The target is the DNA starvation/stationary phase protection protein from Planctomycetota.

Target sequence: MTSIEHHHPQKQAPLLQACVTATIDLALSFKHLHWNIRGPRFRSVHEFLDIVIEHARDGTDEIAERLVTIGMPAEGQRTELDKSPVPAIESGFLSDEAVLKHAVAILDETIKVLRDAQGKLGDLDAVSEDIVIGTLANLEKDLWMLSSQLGPTS

Starting binder sequence: SSVDEAIARELPELMKKVAEELAKAGGDEEKREKIQDEAFDEFKKIMKEHLGDDDDEERRKLYLKFLQYFLFFLFLLEVYLNELNQ

Predicted complex (target, then binder):
């Protein structure tokens, strides 16, 4: 793409990379929750976690491909996850309530990363911003859905 | 597509049945869980009848689209039923 110039690719790269890193960790973390959930809300939560995983994986791919489109590398190896702000989850079987609390916390943290990137990309490159907005919209709806499973004051 | 249209006709029938059953169950958590489990089994049967078992990306995306609509329906119904129990 030597004939195409993109606005401030070196300033965009860390913003887009943070989104890639967080959404990779979201998908891995949610698969862990998906496998280990037990309890009365098992069926609906178990199935919904796979929907969020799909949104995360689609977002990872779209944002990583934007990185390479603007001429910057995308980092996706497991050591990159050391930089992720996604909270850790304990080992073993988890109650449906514990799973929901973890899922909400992980989604909330991932959304904060995407929101920070979206706001800053708005000053740099509207196409990159729009790509992040697409993932952000999906994840905010997912957060709303999961939050409502915990009840009004959790 | 004609697959989309076929599923779009069958899902409302399932959703209506589930809403009626959950309304009758009221606050009985065990009945509500059983109704939802049976509803998911029927949902998967409808999807399998029209989409098959293929690991095709297009069919998987379509499955997830309808699954999301179905789960969204259950979410709204649960919120509504919880408000009635307040």
């Amino acid at each position: 793409m030597t004939s195409i110039e993109h606005h401030h690719p070196q300033k965009q790269a860390p913003l887009l990379q943070a989104c890639v890193t967080a959404t990779i960790d979201l998908a891995l973390s949610f698969k862990h929750l998906h496998w280990n959930i037990r309890g009365p809300r098992f069926r609906s939560v178990h199935e919904f976690l796979d929907i969020v995983i799909e949104h995360a994986r689609d977002g990872t791919d779209e944002i990583a491909e934007r990185l390479v489109t603007i001429g910057m590398p995308a980092e996706g190896q497991r050591t990159e996850l050391d930089k992720s702000p996604v909270p850790a989850i304990e080992s073993g079987f988890l109650s449906d309530e514990a799973v929901l609390k973890h899922a909400v916390a992980i989604l909330d943290e991932t959304i904060k990363v995407l929101r920070d990137a979206q706001g800053k990309l708005g000053d740099l490159d509207a196409v990159s911003e729009d790509i992040v907005i697409g993932t952000l919209a999906n994840l905010e709806k997912d957060l709303w859905m999961l939050s409502s499973q915990l009840g009004p004051t959790s | 597509s004609s697959v989309d249209e076929a599923i779009a006709r069958e899902l409302p029938e399932l959703m209506k049945k589930v809403a009626e059953e959950l309304a009758k169950a009221g606050g009985d958590e065990e009945k509500r869980e059983k109704i939802q489990d049976e509803a998911f089994d029927e949902f998967k049967k409808i999807m399998k009848e029209h989409l098959g078992d293929d690991d095709d990306e297009e069919r998987r995306k379509l499955y997830l689209k309808f699954l999301q609509y179905f789960l969204f329906f259950l979410f709204l119904l649960e919120v509504y039923l919880n408000e009635l129990n307040q």

All structures and binding effects here are computed, not measured, and may be mistaken.

What do R60→I and K61→I do in the binder's third helix? Together they are predicted to weaken binding. R60 forms a salt bridge with target E54, and K61 with target E54 and D58. Isoleucine cannot pair with these acids, a likely cost, though the variant has no reliable pose to inspect.

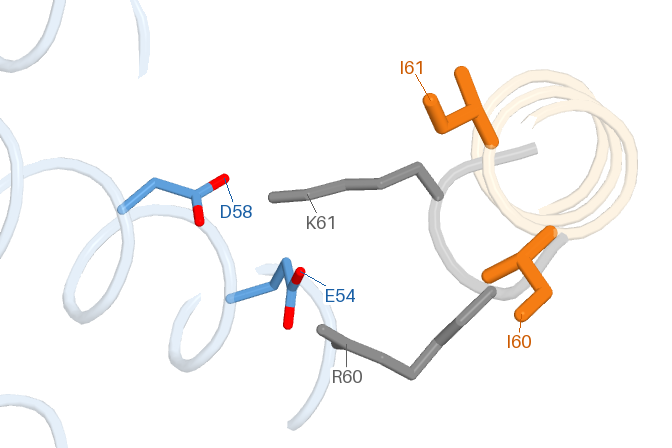
R60→I and K61→I near target E54 and D58, with old side chains gray, new ones orange and target residues blue. Only one of the repeated predictions is pictured each time, with dashes for its possible hydrogen bonds; a bond that most other predictions lack is treated as absent in the text.

How does F72→H fare in the same helix? Computed binding goes up, making this the best design so far. Phenylalanine rests against target W144 and M145, while histidine touches M145 and K141. A smaller, more polar ring may suit this border between hydrophobic and charged residues.

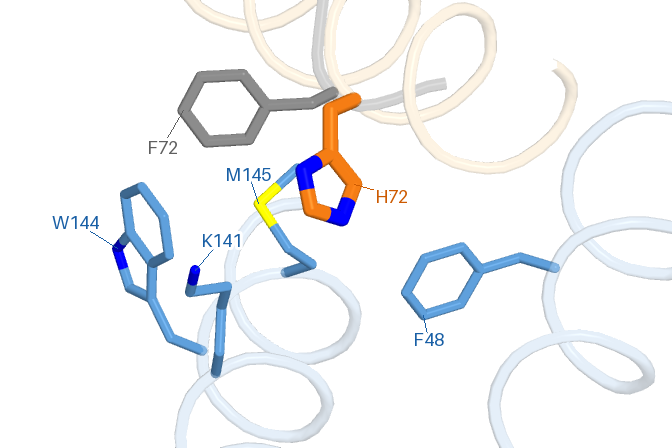
F72→H with target F48, K141, W144 and M145.

What follows from R60→L with F75→L? The variant scores far below the best design so far, and its placement is uncertain. Leucine can neither keep R60's salt bridge to target E54 nor match the broad ring that F75 lays against target S44, F48, M145 and Q149. Either loss could matter.

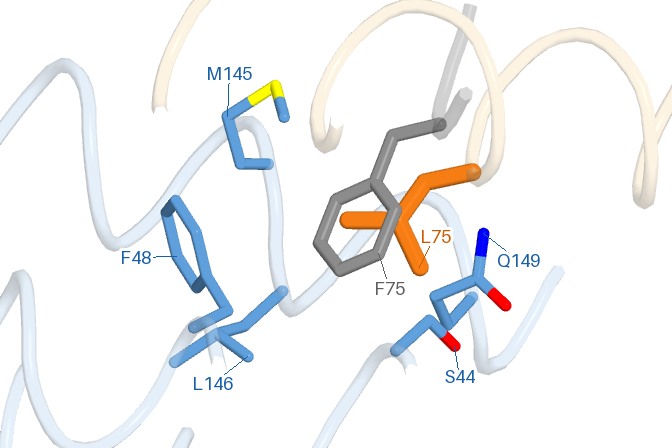
F75→L with target S44, F48, M145, L146 and Q149.

What about L76→K, also in the third helix? Predicted binding is weaker. Leucine sits against target W144 and M145, but lysine only grazes W144, and binder Q68 loses its hydrogen bond to target H55. This greasy patch seems a poor home for a charge.

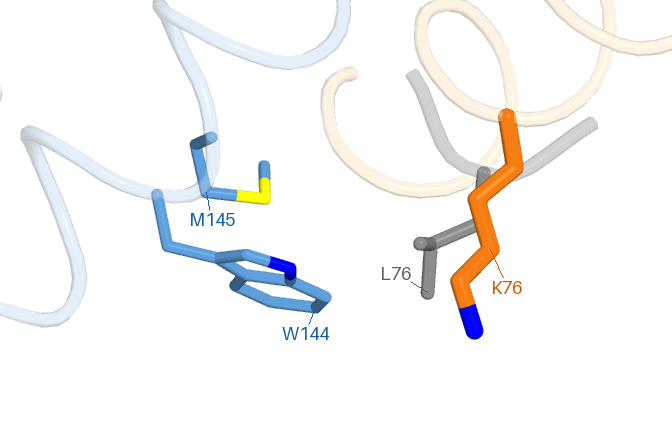
L76→K beside target W144 and M145.

How do R60→Y, K61→Y and L76→W work together? Computed binding drops sharply, and no dependable pose emerges. The tyrosines remove the positive charges facing target E54 and D58, and tryptophan may crowd target W144 and M145, but these effects cannot be separated.

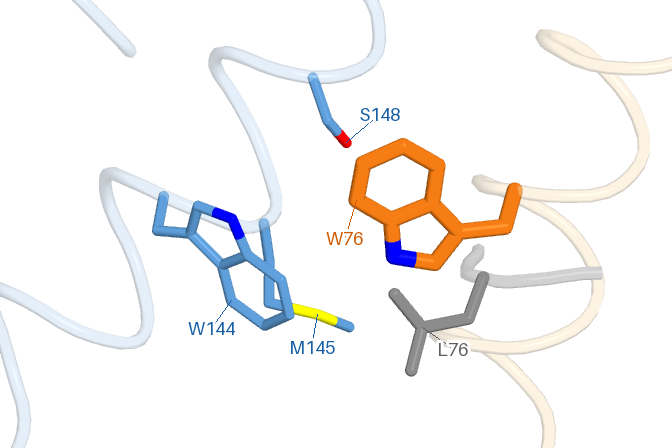
L76→W with target W144, M145 and S148.

What does R60→S do alone? It is inferior by the score. Short, neutral serine makes no lasting contact where arginine pairs with target E54, and the bond from binder Q68 to target H55 also disappears. This single replacement suggests that arginine's reach and charge matter.

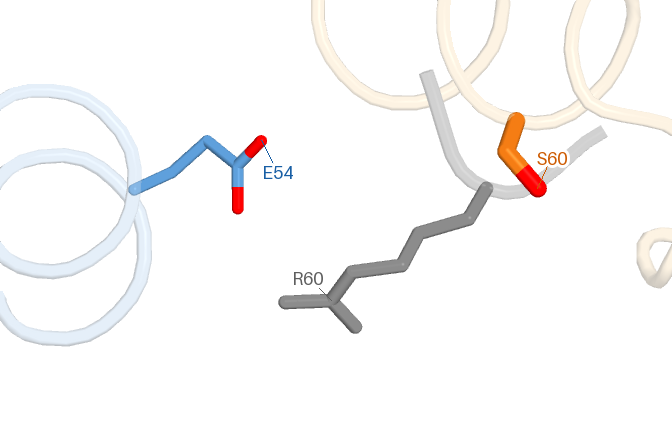
R60→S opposite target E54.

In the second helix, what comes of Q36→E and K44→H? Predicted binding is essentially unchanged, and neither is kept. Position 36 brushes target S44 either way. K44 pairs with target E47 but lies near the like-charged target R43, whereas histidine only skims both, so a lost attraction may offset a relieved repulsion.

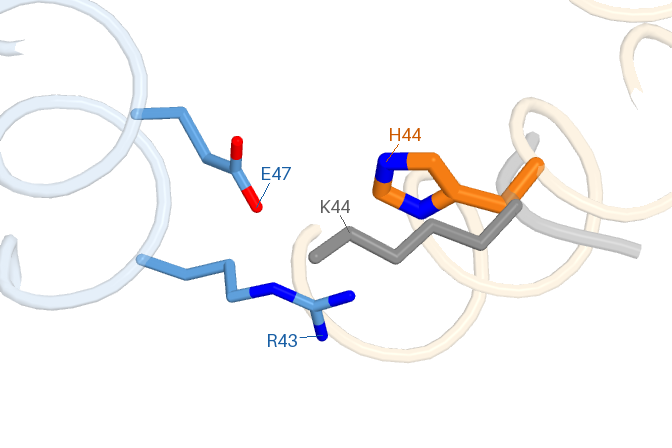
K44→H with target R43 and E47.

What happens with F40→M and K61→Q? The pair is predicted to weaken binding greatly. F40, in the second helix, covers target R43, S44 and E47, and methionine loses S44. Glutamine gives up K61's salt bridges to target E54 and D58 for a faint touch on E54. Lost charge pairing is a plausible cause, though methionine may contribute.

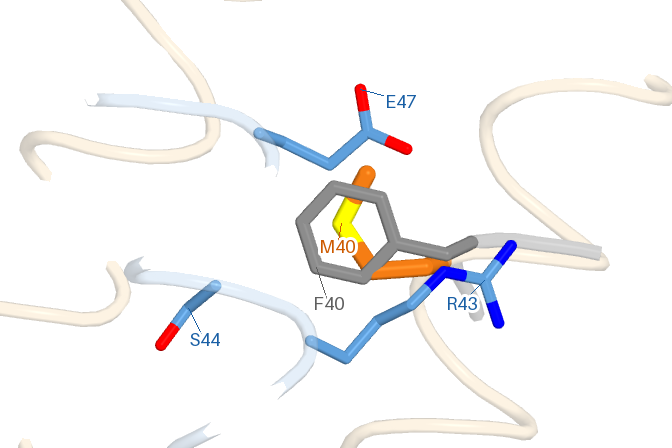
F40→M with target R43, S44 and E47.

Where do Q36→H and R60→M lead? Predicted binding is much weaker, with no trustworthy pose. Q36 has only a marginal contact with target S44 to lose, so suspicion falls on methionine, which is long like arginine but offers target E54 no charge.

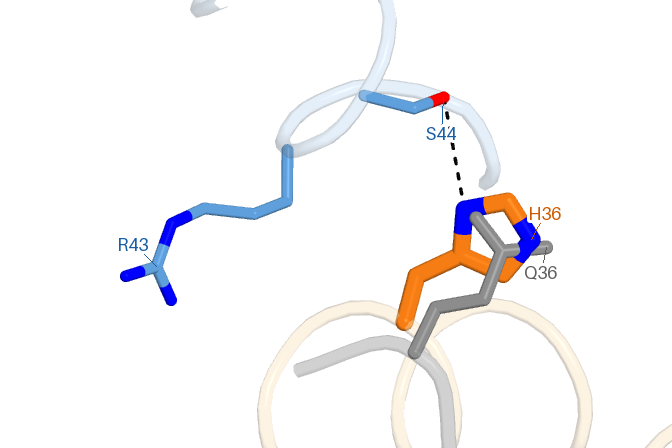
Q36→H near target R43 and S44.

What is the effect of K61→N, L71→F and F75→Y, all in the third helix? The variant is far inferior by the score and cannot be placed with confidence. Asparagine lacks the charge that pairs with target E54 and D58. L71 and F75 both nestle against target S44 and F48, where extra bulk or a hydroxyl might fit poorly, but no replacement can be singled out.

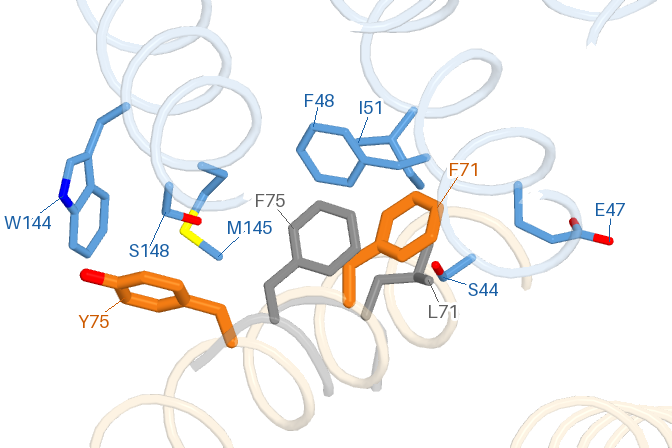
L71→F and F75→Y overlaid on the earlier design's pose, with target S44, E47, F48, I51, W144, M145 and S148.

How does the design respond to E33→Q, F40→L and E78→D? Predicted binding is stronger, and all three enter the best design so far. In the second helix, glutamine keeps glutamate's contact with target loop residue P40 and adds R41, while leucine holds target R43 and S44 but leaves E47. In the third, D78 grazes target Q149, where E78 has no regular partner.

Elsewhere, binder H72 gains target F48, and binder D37 trades its salt bridge and backbone hydrogen bond with target R43 for packing. The surfaces may fit better overall, but the credit cannot be divided.

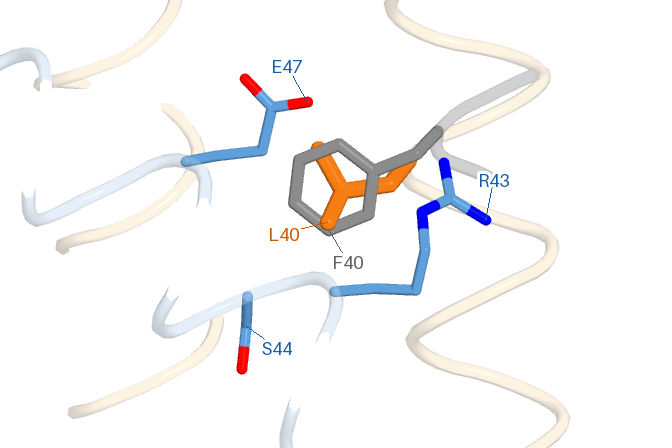
F40→L with target R43, S44 and E47.

What does Q68→L change in the middle of the third helix? Computed binding goes down steeply. Both side chains lie against target I51, but only glutamine can hydrogen-bond to target H55. Binder H72 also loses target F48, so the cost seems to extend to a neighbor.

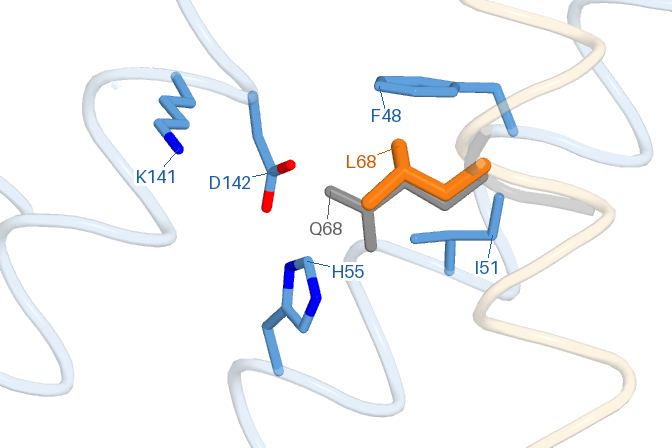
Q68→L with target F48, I51, H55, K141 and D142.

What happens when A6→K accompanies K44→H? The variant scores above the best design so far and takes its place. Position 6, in the first helix, has no stable target contact before or after. Histidine now packs against target E47 and hydrogen-bonds to it, without lysine's charge beside target R43. Binder L64 also gains target I51, and binder E57 no longer sits close to the like-charged target E54.

These contacts may explain the gain, but K44→H with Q36→E was neutral earlier, so any benefit probably depends on the surroundings, and A6→K may play a part.

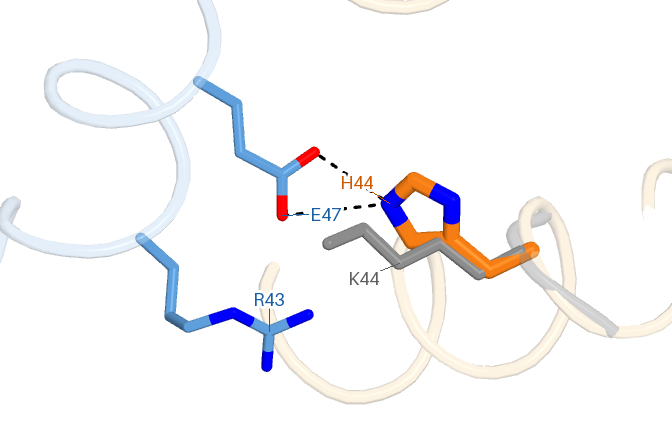
K44→H beside target R43 and E47.

How does Q68→L fare on this updated binder? It is predicted to weaken binding, though less severely than before. Leucine now touches target F48 as well as I51, but the hydrogen bond to target H55 and the contact between binder H72 and F48 are again lost. The added hydrophobic contact apparently cannot compensate.

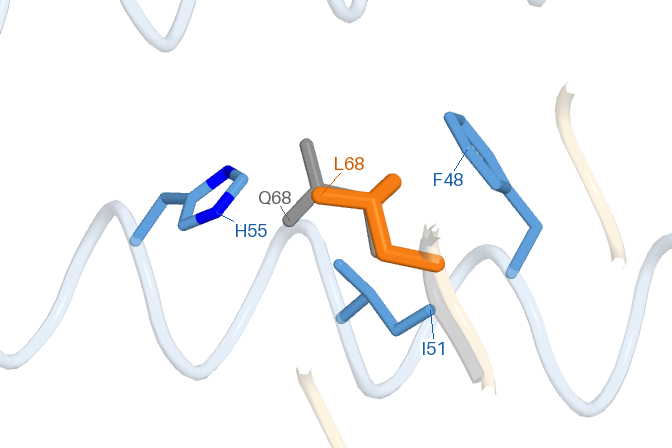
Q68→L with target F48, I51 and H55.

What do Q36→D, L64→E and N82→E do together? Computed binding falls a long way. In the third helix, L64 lies against target I51 and E54. Glutamate instead puts a negative charge beside E54, and binder K61 loses its salt bridge to that residue, so repulsion is a likely factor. D36 drops a faint contact with target S44, and position 82 has no settled contact either way.

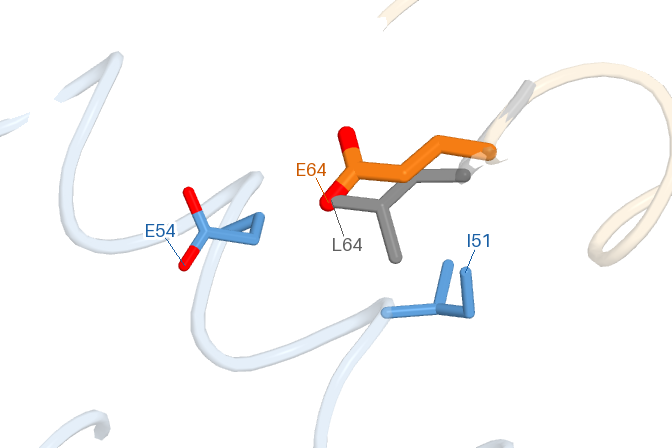
L64→E near target I51 and E54.

And Q36→D by itself? It scores about level with the best design so far and is not kept. The light touch on target S44 vanishes and binder E57 comes near target E54, at little apparent cost. This points to the other replacements, most plausibly L64→E, for the preceding drop.

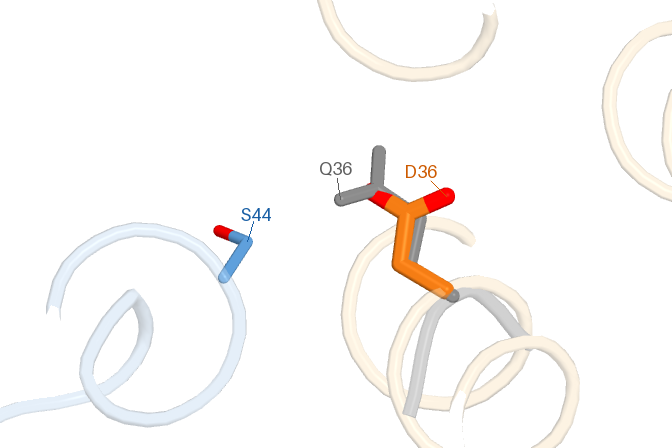
Q36→D near target S44.

What results from Q33→S with F75→V? Predicted binding is far weaker. Serine swaps packing against target P40 for a hydrogen bond to its backbone. Of the four target residues that F75 touches, valine keeps Q149 and loses S44, F48 and M145, while binder L64 slips off target I51. Removing the large ring is the likelier cause, though it is not tested alone.

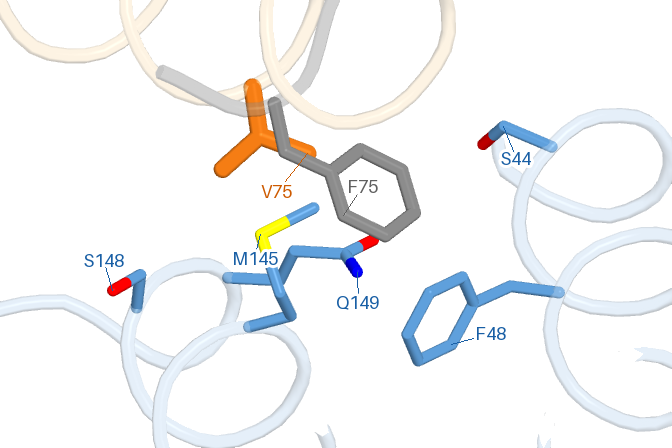
F75→V with target S44, F48, M145, S148 and Q149.

How do E29→D, L64→E and Q68→L combine? The variant scores below the best design so far, and its pose shifts. In the second helix, D29 reaches target P40, which E29 does not steadily touch. E64 keeps target I51 and takes over the hydrogen bond to target H55, while L68 lies against target F48 and I51.

Binder Q36 and D37 gain hydrogen bonds to target S44 and R43, respectively, but D37 stops packing against R43 and binder K61 loses its bridges to target E54 and D58. Both variants containing E64 disturb K61, suggesting that an acid here costs more than new hydrogen bonds repay.

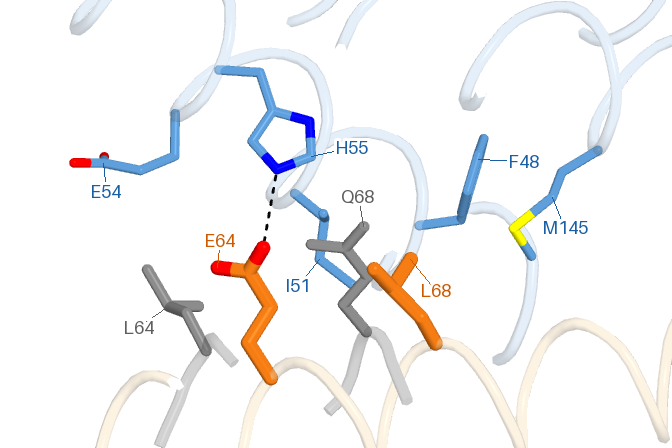
L64→E and Q68→L with target F48, I51, E54, H55 and M145.

The best design overall carries A6→K, E33→Q, F40→L, K44→H, F72→H and E78→D. It has a confidently modelled interface, and its predicted binding is far stronger than that of the starting binder.

Final binder sequence: SSVDEKIARELPELMKKVAEELAKAGGDEEKRQKIQDEALDEFHKIMKEHLGDDDDEERRKLYLKFLQYFLHFLFLLDVYLNELNQ

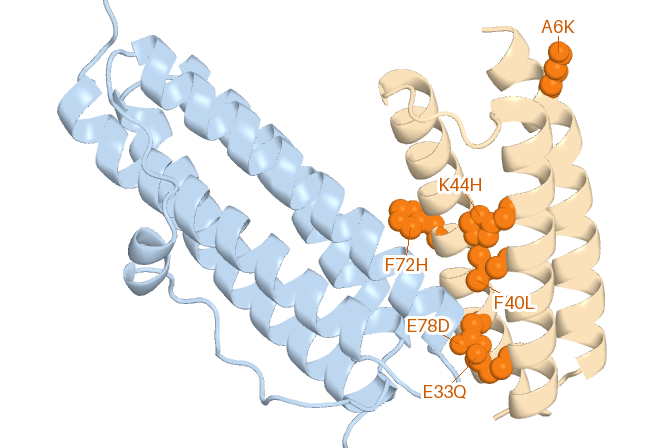
The final complex, with the target pale blue, the binder pale orange and side chains that differ from the start as orange spheres.

The predictions favor a third helix that matches the target's chemistry along its length. Long, positive side chains at binder positions 60 and 61 meet the target's acidic E54 and D58. Binder leucines 64, 67 and 71 cover the area around target I51 and F48, with glutamine 68 bonding to target H55. Around target M145, the preferred binder residues are histidine at 72, phenylalanine at 75 and leucine at 76.

The second helix supports this, with binder Q33 against target P40, binder D37, L40 and D41 around target R43, and binder H44 bonding to target E47. Position 36 tolerates the acids tried there.

The predictions argue against removing the charge at binder position 60, putting leucine at 68 or placing lysine at 76. Less certainly, since the evidence comes from combined replacements, they also disfavor a neutral residue at 61, an acid at 64 and a smaller side chain at 75.